# Design review of a minibinder for FliT

The target is the flagellar protein FliT from the PVC group.

Target sequence: MNVQDLLEQLDVIEGRLERSFCQGRFDTFNQLLSDRLVLLKQARQLPDNECLFQHAREQSARWKELLAKTIHDQRQRQEQNRKIKGYGRGGVRPGRVLNRSV

Starting binder sequence: MTLSEMLDAAKRTLDDAAEAVEAGEGDESTRRGLALLERQLAVLKTAPGDDLDAELRYFKISAMAIKYMIAFNRQQ

Computed backbone of the complex, before any changes:
């Protein structure tokens, strides 16, 4: 298998990663990440692989940003849930005994 | 963002989720899942290994953290 074949497979996996992430199929997403790593390790053993790894680094940078943004969005939703009485906190502050024993 | 910065952000997110679950807002499965991710993140931070493998483990931990956070936020 040559670098061009690996690059084509890398792009196919990228499309599948995008679909699985948007569908919330995170176990599938994680398997596809493992498949991607196999391709990258194969490419590492080939000559003239610089353009492939530049392309892969660009994909990785995009995923790092998207994962961080998604985590941030979930933290904001969690904070909003905490502000709603009867969630997150469970009780009134005055006279409340510490409840960290659960 | 560097890998270290991403790992620190993931740690803060996992800690926040674990705190909310301890307050009785999540189920035991979510608690166990988050605790496992915290251990995996700690290992990655202390022994990252090869760059490609470390990146893979970060992506997997982040994706699973997102899964648990989405499930937790739906229960609220």
């Amino acid at each position: 298998m040559n670098v061009q074949d690996l690059l084509e497979q890398l792009d196919v996996i990228e499309g599948r990663l995008e679909r699985s992430f948007c569908q919330g199929r995170f176990d599938t997403f994680n398997q596809l990440l493992s498949d991607r790593l196999v391709l990258l390790k194969q490419a590492r053993q080939l000559p003239d692989n610089e353009c492939l790894f530049q392309h892969a680094r660009e994909q990785s940078a995009r995923w790092k940003e998207l994962l961080a943004k998604t985590i941030h969005d979930q933290r904001q939703r969690q904070e909003q849930n905490r502000k709603i009485k009867g969630y997150g906190r469970g009780g009134v502050r005055p006279g409340r005994v510490l409840n960290r024993s659960v | 963002m560097t890998l270290s910065e991403m790992l620190d952000a993931a740690k803060r997110t996992l800690d926040d989720a674990a705190e909310a679950v301890e307050a009785g807002e999540g189920d035991e499965s979510t608690r166990r899942g988050l605790a496992l991710l915290e251990r995996q993140l700690a290992v990655l931070k202390t022994a990252p290994g090869d760059d490609l493998d470390a990146e893979l483990r970060y992506f997997k931990i982040s994706a699973m953290a997102i899964k648990y956070m989405i499930a937790f936020n739906r229960q609220q």

All structures and binding effects described here are inferred by computation, not observed in experiments.

Mutant 1. R31M and D53F versus the starting design, which is the first reference: equivalent in predicted binding. Binder position 31, in helix 2, has no lasting target contact with either side chain. In helix 3, phenylalanine gives up the salt bridge from D53 to target K41 and finds no new partner. The binder also docks differently, so this says little about the value of that bridge. The reference stands.

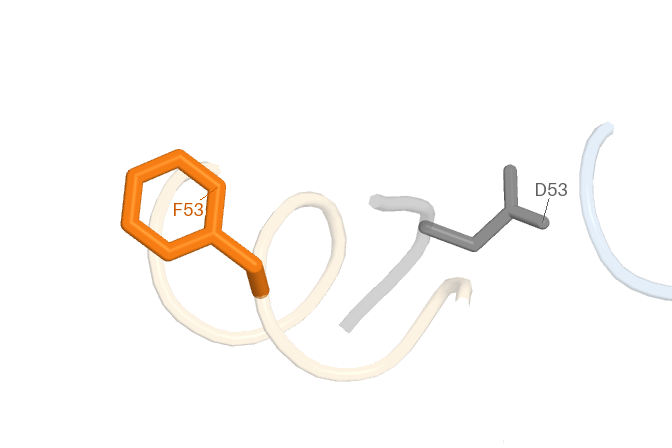
D53F with the old binder laid onto the new pose and no target residue near enough to draw; close-ups show old side chains in gray, new ones in orange and target residues in blue. In every panel, a dashed line is a polar contact in that particular model; the text counts only contacts that most of the models share.

Mutant 2. The predicted effect of D50E, E55F and A63L is a large drop in target engagement. No reliable complex emerges. In the reference, the binder's loop residue D50 pairs with target R44, while in helix 3 E55 bonds to target R36, K64 and S60, and A63 rests against target F29. Phenylalanine cannot replace those polar bonds and leucine may crowd F29, but the effects cannot be separated.

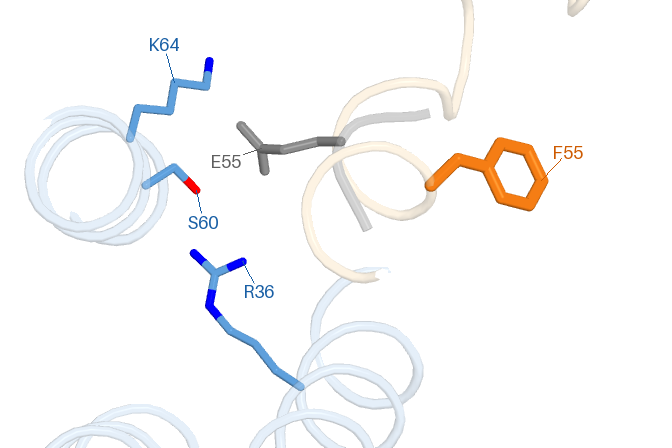
E55F laid onto the earlier pose, with target R36, S60 and K64.

Mutant 3. Carrying E25R and D53E, the binder is predicted to bind much like the reference, which stays. Its loop position 25 remains off the interface. The longer E53 keeps the salt bridge to target K41 and also lies against that side chain, so either acid seems to fit.

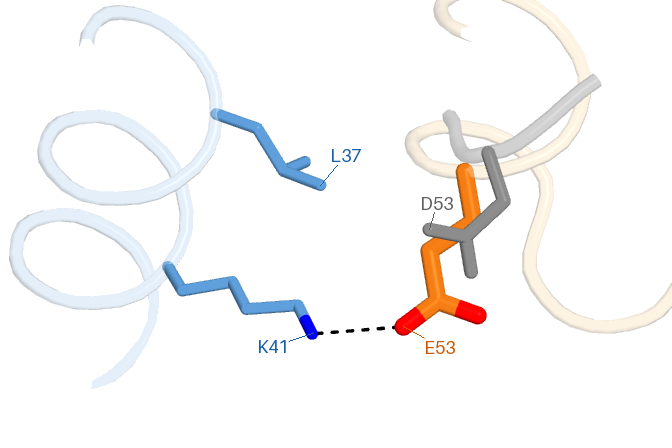
D53E with target L37 and K41.

Mutant 4. It would seem that E55R, K67L and Q76L leave predicted affinity far lower. The binder moves to another pose, where its terminal L76 meets target R44, A56 and R57 in place of N81. In helix 3, L67 loses the lysine's salt bridge to target D27 and its contact with F26. Binder R55 only grazes target Q78; at its original site it would face the like charges of target R36 and K64, a plausible reason for the move.

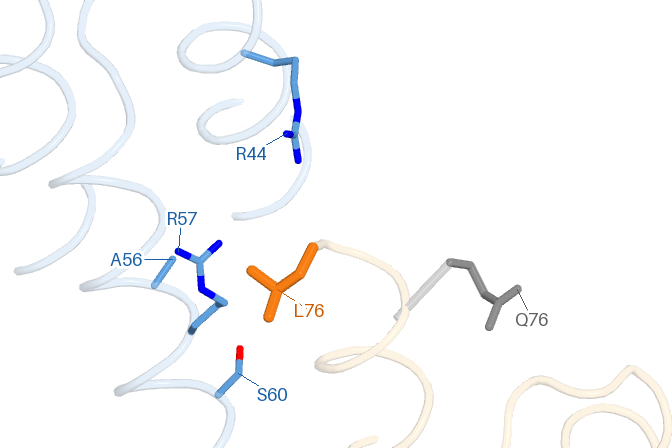
Q76L with the old binder laid onto the new pose, showing target R44, A56, R57 and S60.

Mutant 5. With M1Y, S62W and Q76Y, the binder appears in the model to bind less tightly. At its two ends, Y1 settles against target A68 and Y76 trades target N81 for K85. In helix 3, W62 reaches target I71, whereas serine met L67. The binder also loses its T13 contact with I71 and its E55 salt bridge to K64, suggesting that the added bulk displaces existing contacts.

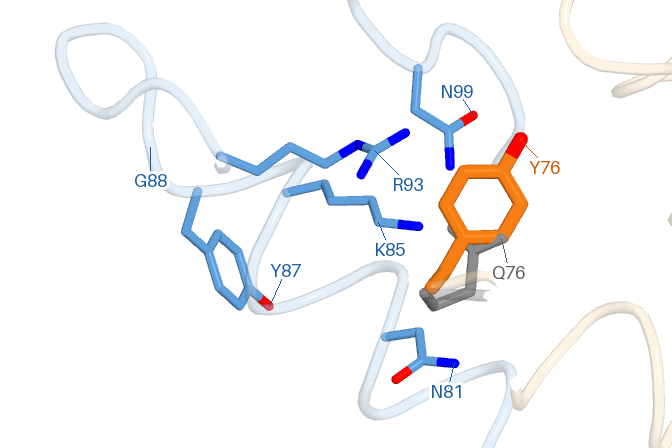
Q76Y with target N81, K85, Y87, G88, R93 and N99.

Mutant 6. A63P and N73Y versus the reference: far weaker predicted binding, with no dependable placement on the target. Both mutations lie in binder helix 3. Proline probably disrupts the helix where it passes target F29, and tyrosine removes the amide that hydrogen-bonds to the backbone and side chain of target Q74. Either could be responsible.

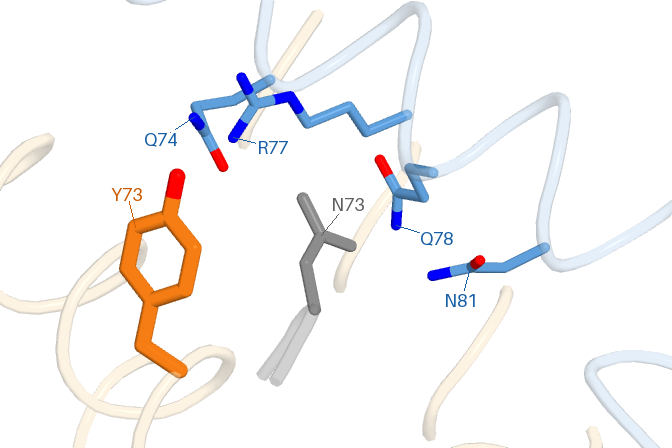
N73Y laid onto the earlier pose, with target Q74, R77, Q78 and N81.

Mutant 7. Together, R31K, D50S and L52V greatly reduce modelled target engagement. The binder adopts a different pose, with position 31 still unengaged. Its S50 cannot form the salt bridge to target R44 and merely brushes target N49 and F53. At the start of helix 3, V52 loses the leucine's contacts with target L37, L40 and R44, perhaps because valine is shorter and less suited to a helix.

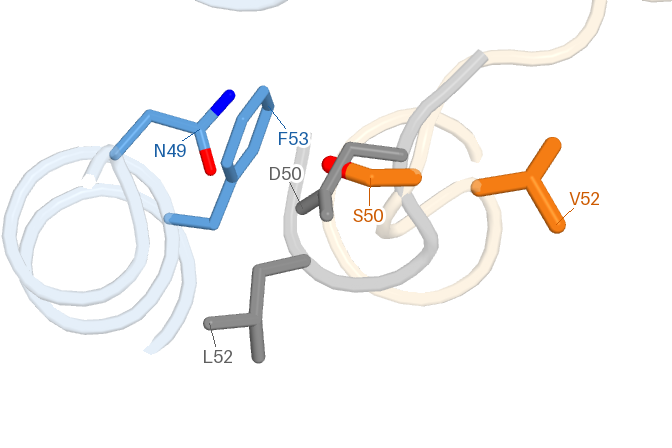
L52V and D50S with the old binder laid onto the new pose, showing target N49 and F53.

Mutant 8. Carrying M6Q and L56N, the binder is predicted to be stronger, and it becomes the reference. In helix 1, Q6 largely withdraws from target K64. In helix 3, N56 stays against target L33 and L37 but leaves S34. Binder K60 gains contact with target L33 and a backbone hydrogen bond at N30, and M69 reaches target I71, although L52 loses L37. A small resettling of helix 3 may explain why two more polar residues help.

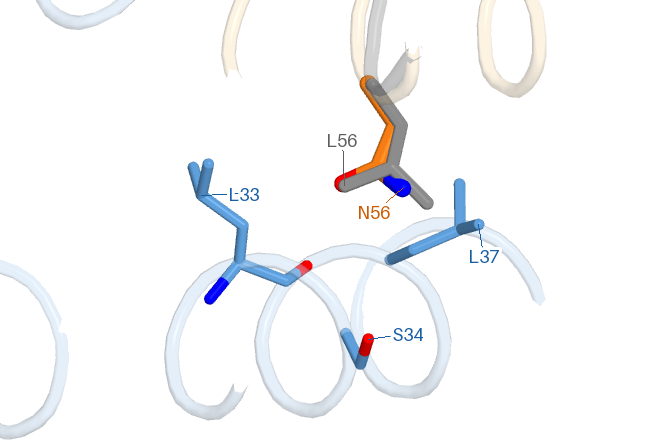
L56N with target L33, S34 and L37.

Mutant 9. L52Q, F59E and K60L would seem to leave computed affinity far lower. The model finds no convincing complex. In the reference, binder F59 sits among target L33, S60, W63, K64 and L67, a largely nonpolar site where burying a carboxylate should be costly. Its helix 3 neighbours change too: L60 cannot make the lysine's hydrogen bond to target S34, and Q52 puts a polar group by target L40.

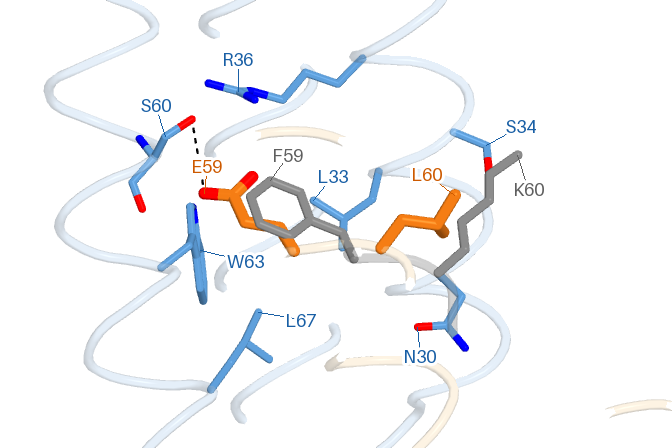
F59E and K60L with target N30, L33, S34, R36, S60, W63 and L67.

Mutant 10. With E55K, I66E and N73D, the binder is expected to bind far less tightly. Its position on the target is unresolved. Binder I66 normally fills a hydrophobic patch of target F21, F26, L67, T70 and I71, an unlikely home for glutamate. On the same helix, K55 reverses the charge facing target R36 and K64, and D73 loses the amide's ability to donate a hydrogen bond to target Q74.

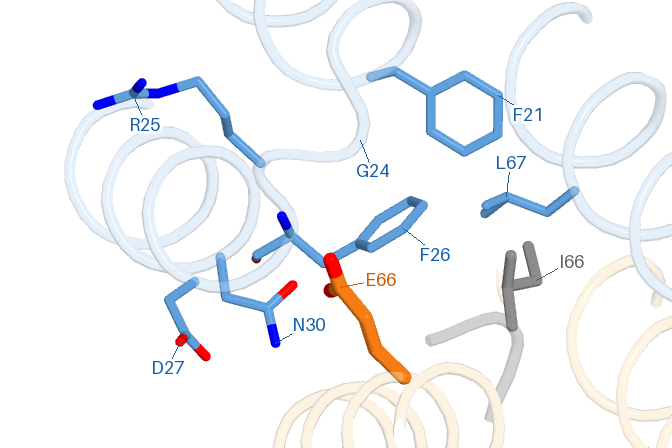
I66E laid onto the earlier pose, with target F21, G24, R25, F26, D27, N30 and L67.

Mutant 11. D50Y, I66W and F72H versus the reference: stronger predicted binding, so all three carry forward. Binder Y50 gives up the salt bridge to target R44 and only skims K64. W66 keeps target F21, F26 and T70 but loses L67 and I71, while H72, late in helix 3, retains target Q78. The pose shifts, bringing binder R31 into a salt bridge with target E79, though also near the positive R75 and R82. This helix 2 contact may contribute, but no single mutation can be credited.

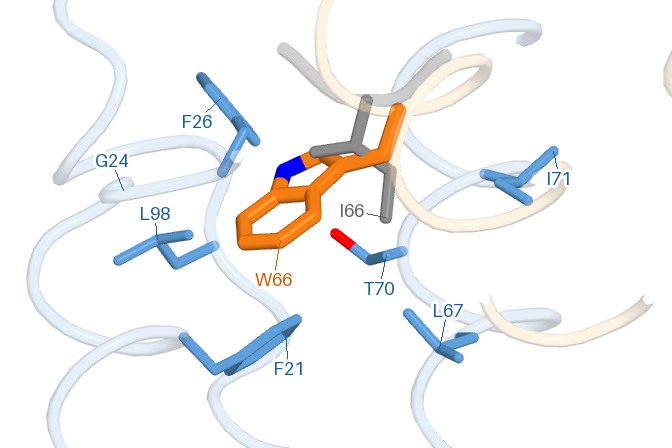
I66W with target F21, G24, F26, L67, T70, I71 and L98.

Mutant 12. The modelled effect of L34F, A42S and W66I is improved target engagement, making this the new reference. In binder helix 2, F34 meets target Q78 as leucine did, and S42 stays out of contact. Restored I66 recovers target L67 and I71, suggesting that it fits the patch more fully than tryptophan, though it is not tested alone. Binder Y58 also gains target K64, while K60 and N73 gain backbone hydrogen bonds at target N30 and N81.

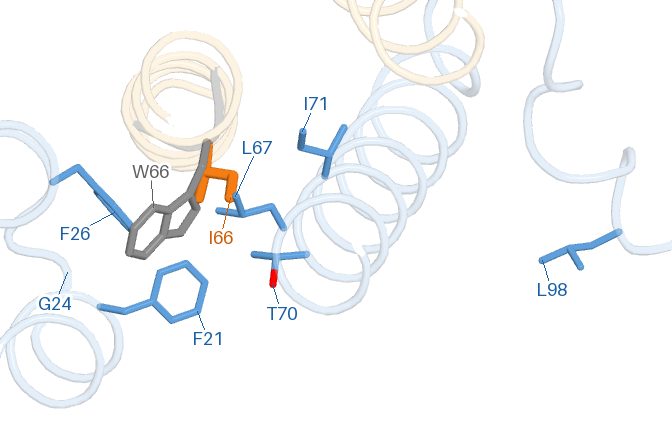
W66I with target F21, G24, F26, L67, T70, I71 and L98.

Mutant 13. Carrying K45R, N56E and A63S, the binder is probably no different in predicted strength, and the reference holds. In helix 2, R45 keeps target A68 but loses the salt bridge to E65. Binder E56 keeps target L37 and exchanges L33 for a hydrogen bond to the S34 backbone. S63 retains target F29 and bonds to N30, while binder K60 loses its backbone bond there. Gains and losses may cancel.

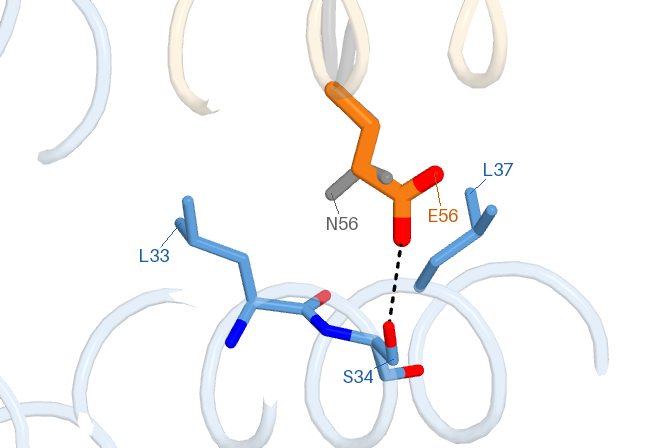
N56E with target L33, S34 and L37.

Mutant 14. It would seem that R31A, L52R and A65P leave predicted affinity much lower. No trustworthy binding mode is found. Alanine removes the binder's salt bridge to target E79, and R52 brings a positive charge to where leucine lay against target L40 and R44. Binder A65 hardly meets target I71, so any harm from proline probably comes from distorting the middle of helix 3.

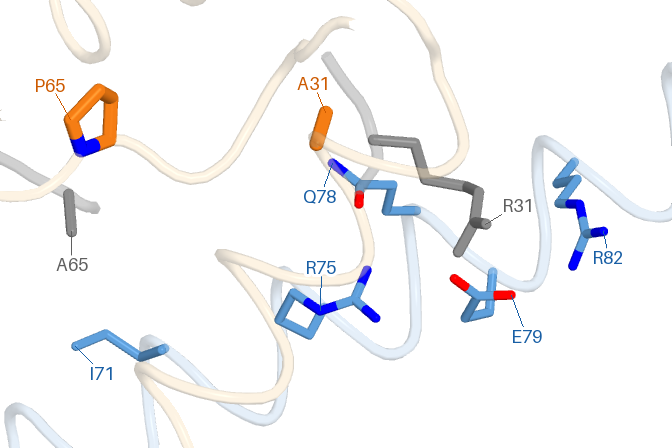
R31A and A65P laid onto the earlier pose, with target I71, R75, Q78, E79 and R82.

Mutant 15. With R31S and F59N, the binder appears to bind far less tightly in the prediction. It has no well-defined docking position. Binder S31 is too short to replace the arginine's contacts with target Q78, E79 and R82. N59 substitutes a small polar group for the ring beside target L33, W63 and L67. As with mutant 9, losing that ring is a likely cause, though not an isolated one.

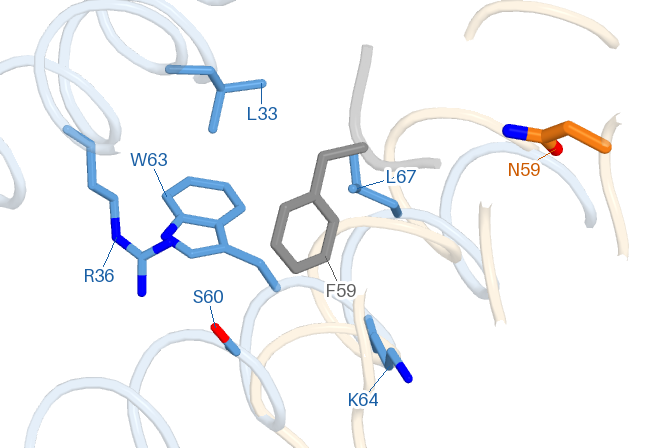
F59N laid onto the earlier pose, with target L33, R36, S60, W63, K64 and L67.

Mutant 16. R31P, D53S and I70Y versus the reference: equivalent in predicted binding, and not retained. Binder P31 touches target R82, shedding both the E79 salt bridge and the nearby charge repulsion. S53 hydrogen-bonds to target K41, and Y70, in helix 3, keeps the isoleucine's contacts with target F26 and Q74. R31 thus looks dispensable, which points toward the other mutations in mutants 14 and 15.

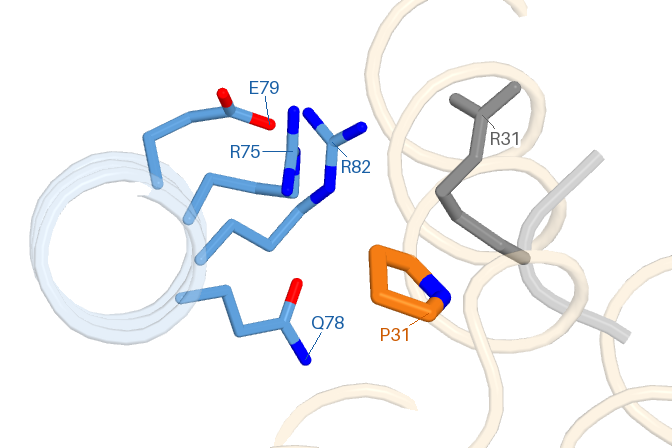
R31P with target R75, Q78, E79 and R82.

Mutant 17. S4D, Y50D and A63S give computed target engagement comparable to the reference, which is kept. Binder position 4, in helix 1, remains uninvolved. Restored D50 only grazes target R44 without recovering its salt bridge, so the tyrosine seems unnecessary in this pose. Binder S63 again meets target F29 and bonds to N30, and K60 again loses its backbone bond.

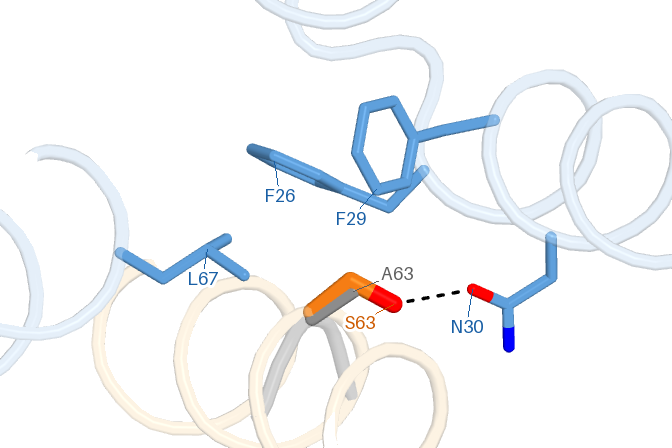
A63S with target F26, F29, N30 and L67.

Mutant 18. Carrying Y50F and D53N, the binder is expected to match the reference, and does not replace it. Its F50 skims target K64 just as tyrosine did. N53 exchanges the salt bridge to target K41 for a hydrogen bond, supporting the view that a neutral polar side chain suffices here.

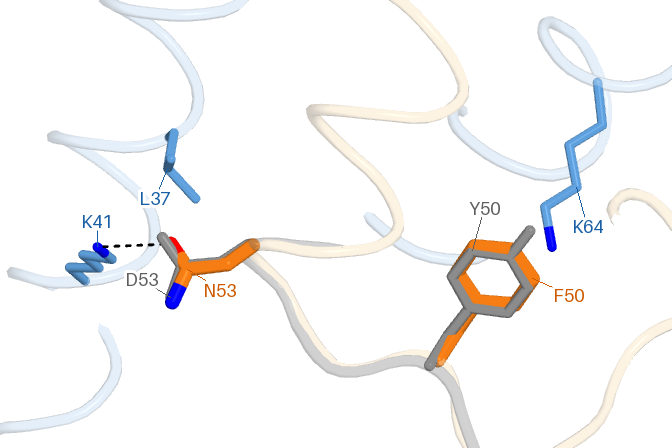
D53N and Y50F with target L37, K41 and K64.

Mutant 19. E28M, E55K and Q75H would seem to leave modelled affinity far lower. The binder docks elsewhere, and M28 in helix 2 meets target E50, where glutamate had paired with R82. Binder K55 loses the hydrogen bond to target S60, and H75, at the end of helix 3, loses a marginal contact with target K85. Both acids lay near basic target residues, so poorer charge matching is a plausible cause.

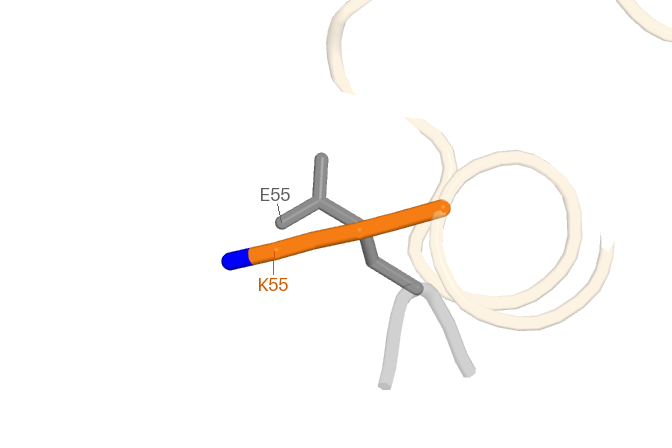
E55K with the old binder laid onto the new pose and no target residue near enough to draw.

The best design is mutant 12, predicted to bind far more strongly than the start, with a confidently modelled interface. It carries M6Q, L34F, A42S, D50Y, L56N and F72H.

Final binder sequence: MTLSEQLDAAKRTLDDAAEAVEAGEGDESTRRGFALLERQLSVLKTAPGYDLDAENRYFKISAMAIKYMIAHNRQQ

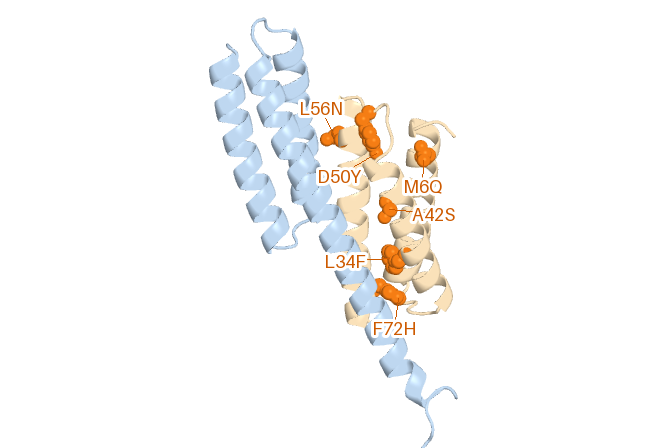
The final complex, with the target in pale blue, the binder in pale orange and side chains that differ from the start as orange spheres.

Against FliT, the predictions favor an unbroken helix 3 with two hydrophobic anchors: binder F59 beside target L33, W63 and L67, and I66 on the patch around target F21, F26 and I71. Tryptophan is accommodated at 66 but covers less of that patch. Leucine at binder position 52 and a small alanine or serine at 63 complete this face.

Around the anchors, the predictions favor keeping the binder's polar partners: E55 for target S60, K60 for N30 and S34, K67 for D27, and N73 for Q74. Helix 2 adds salt bridges from binder E28, E38 and K45 to target R82, R75 and E65. Binder positions 31 and 50 accept varied side chains, while 53 and 56 accommodate acidic or neutral polar ones.

The changes to avoid are polar or charged anchors, proline within helix 3, and replacement of L52 or E55. Each accompanies a large predicted loss, but always alongside other mutations, so their individual costs remain inferred.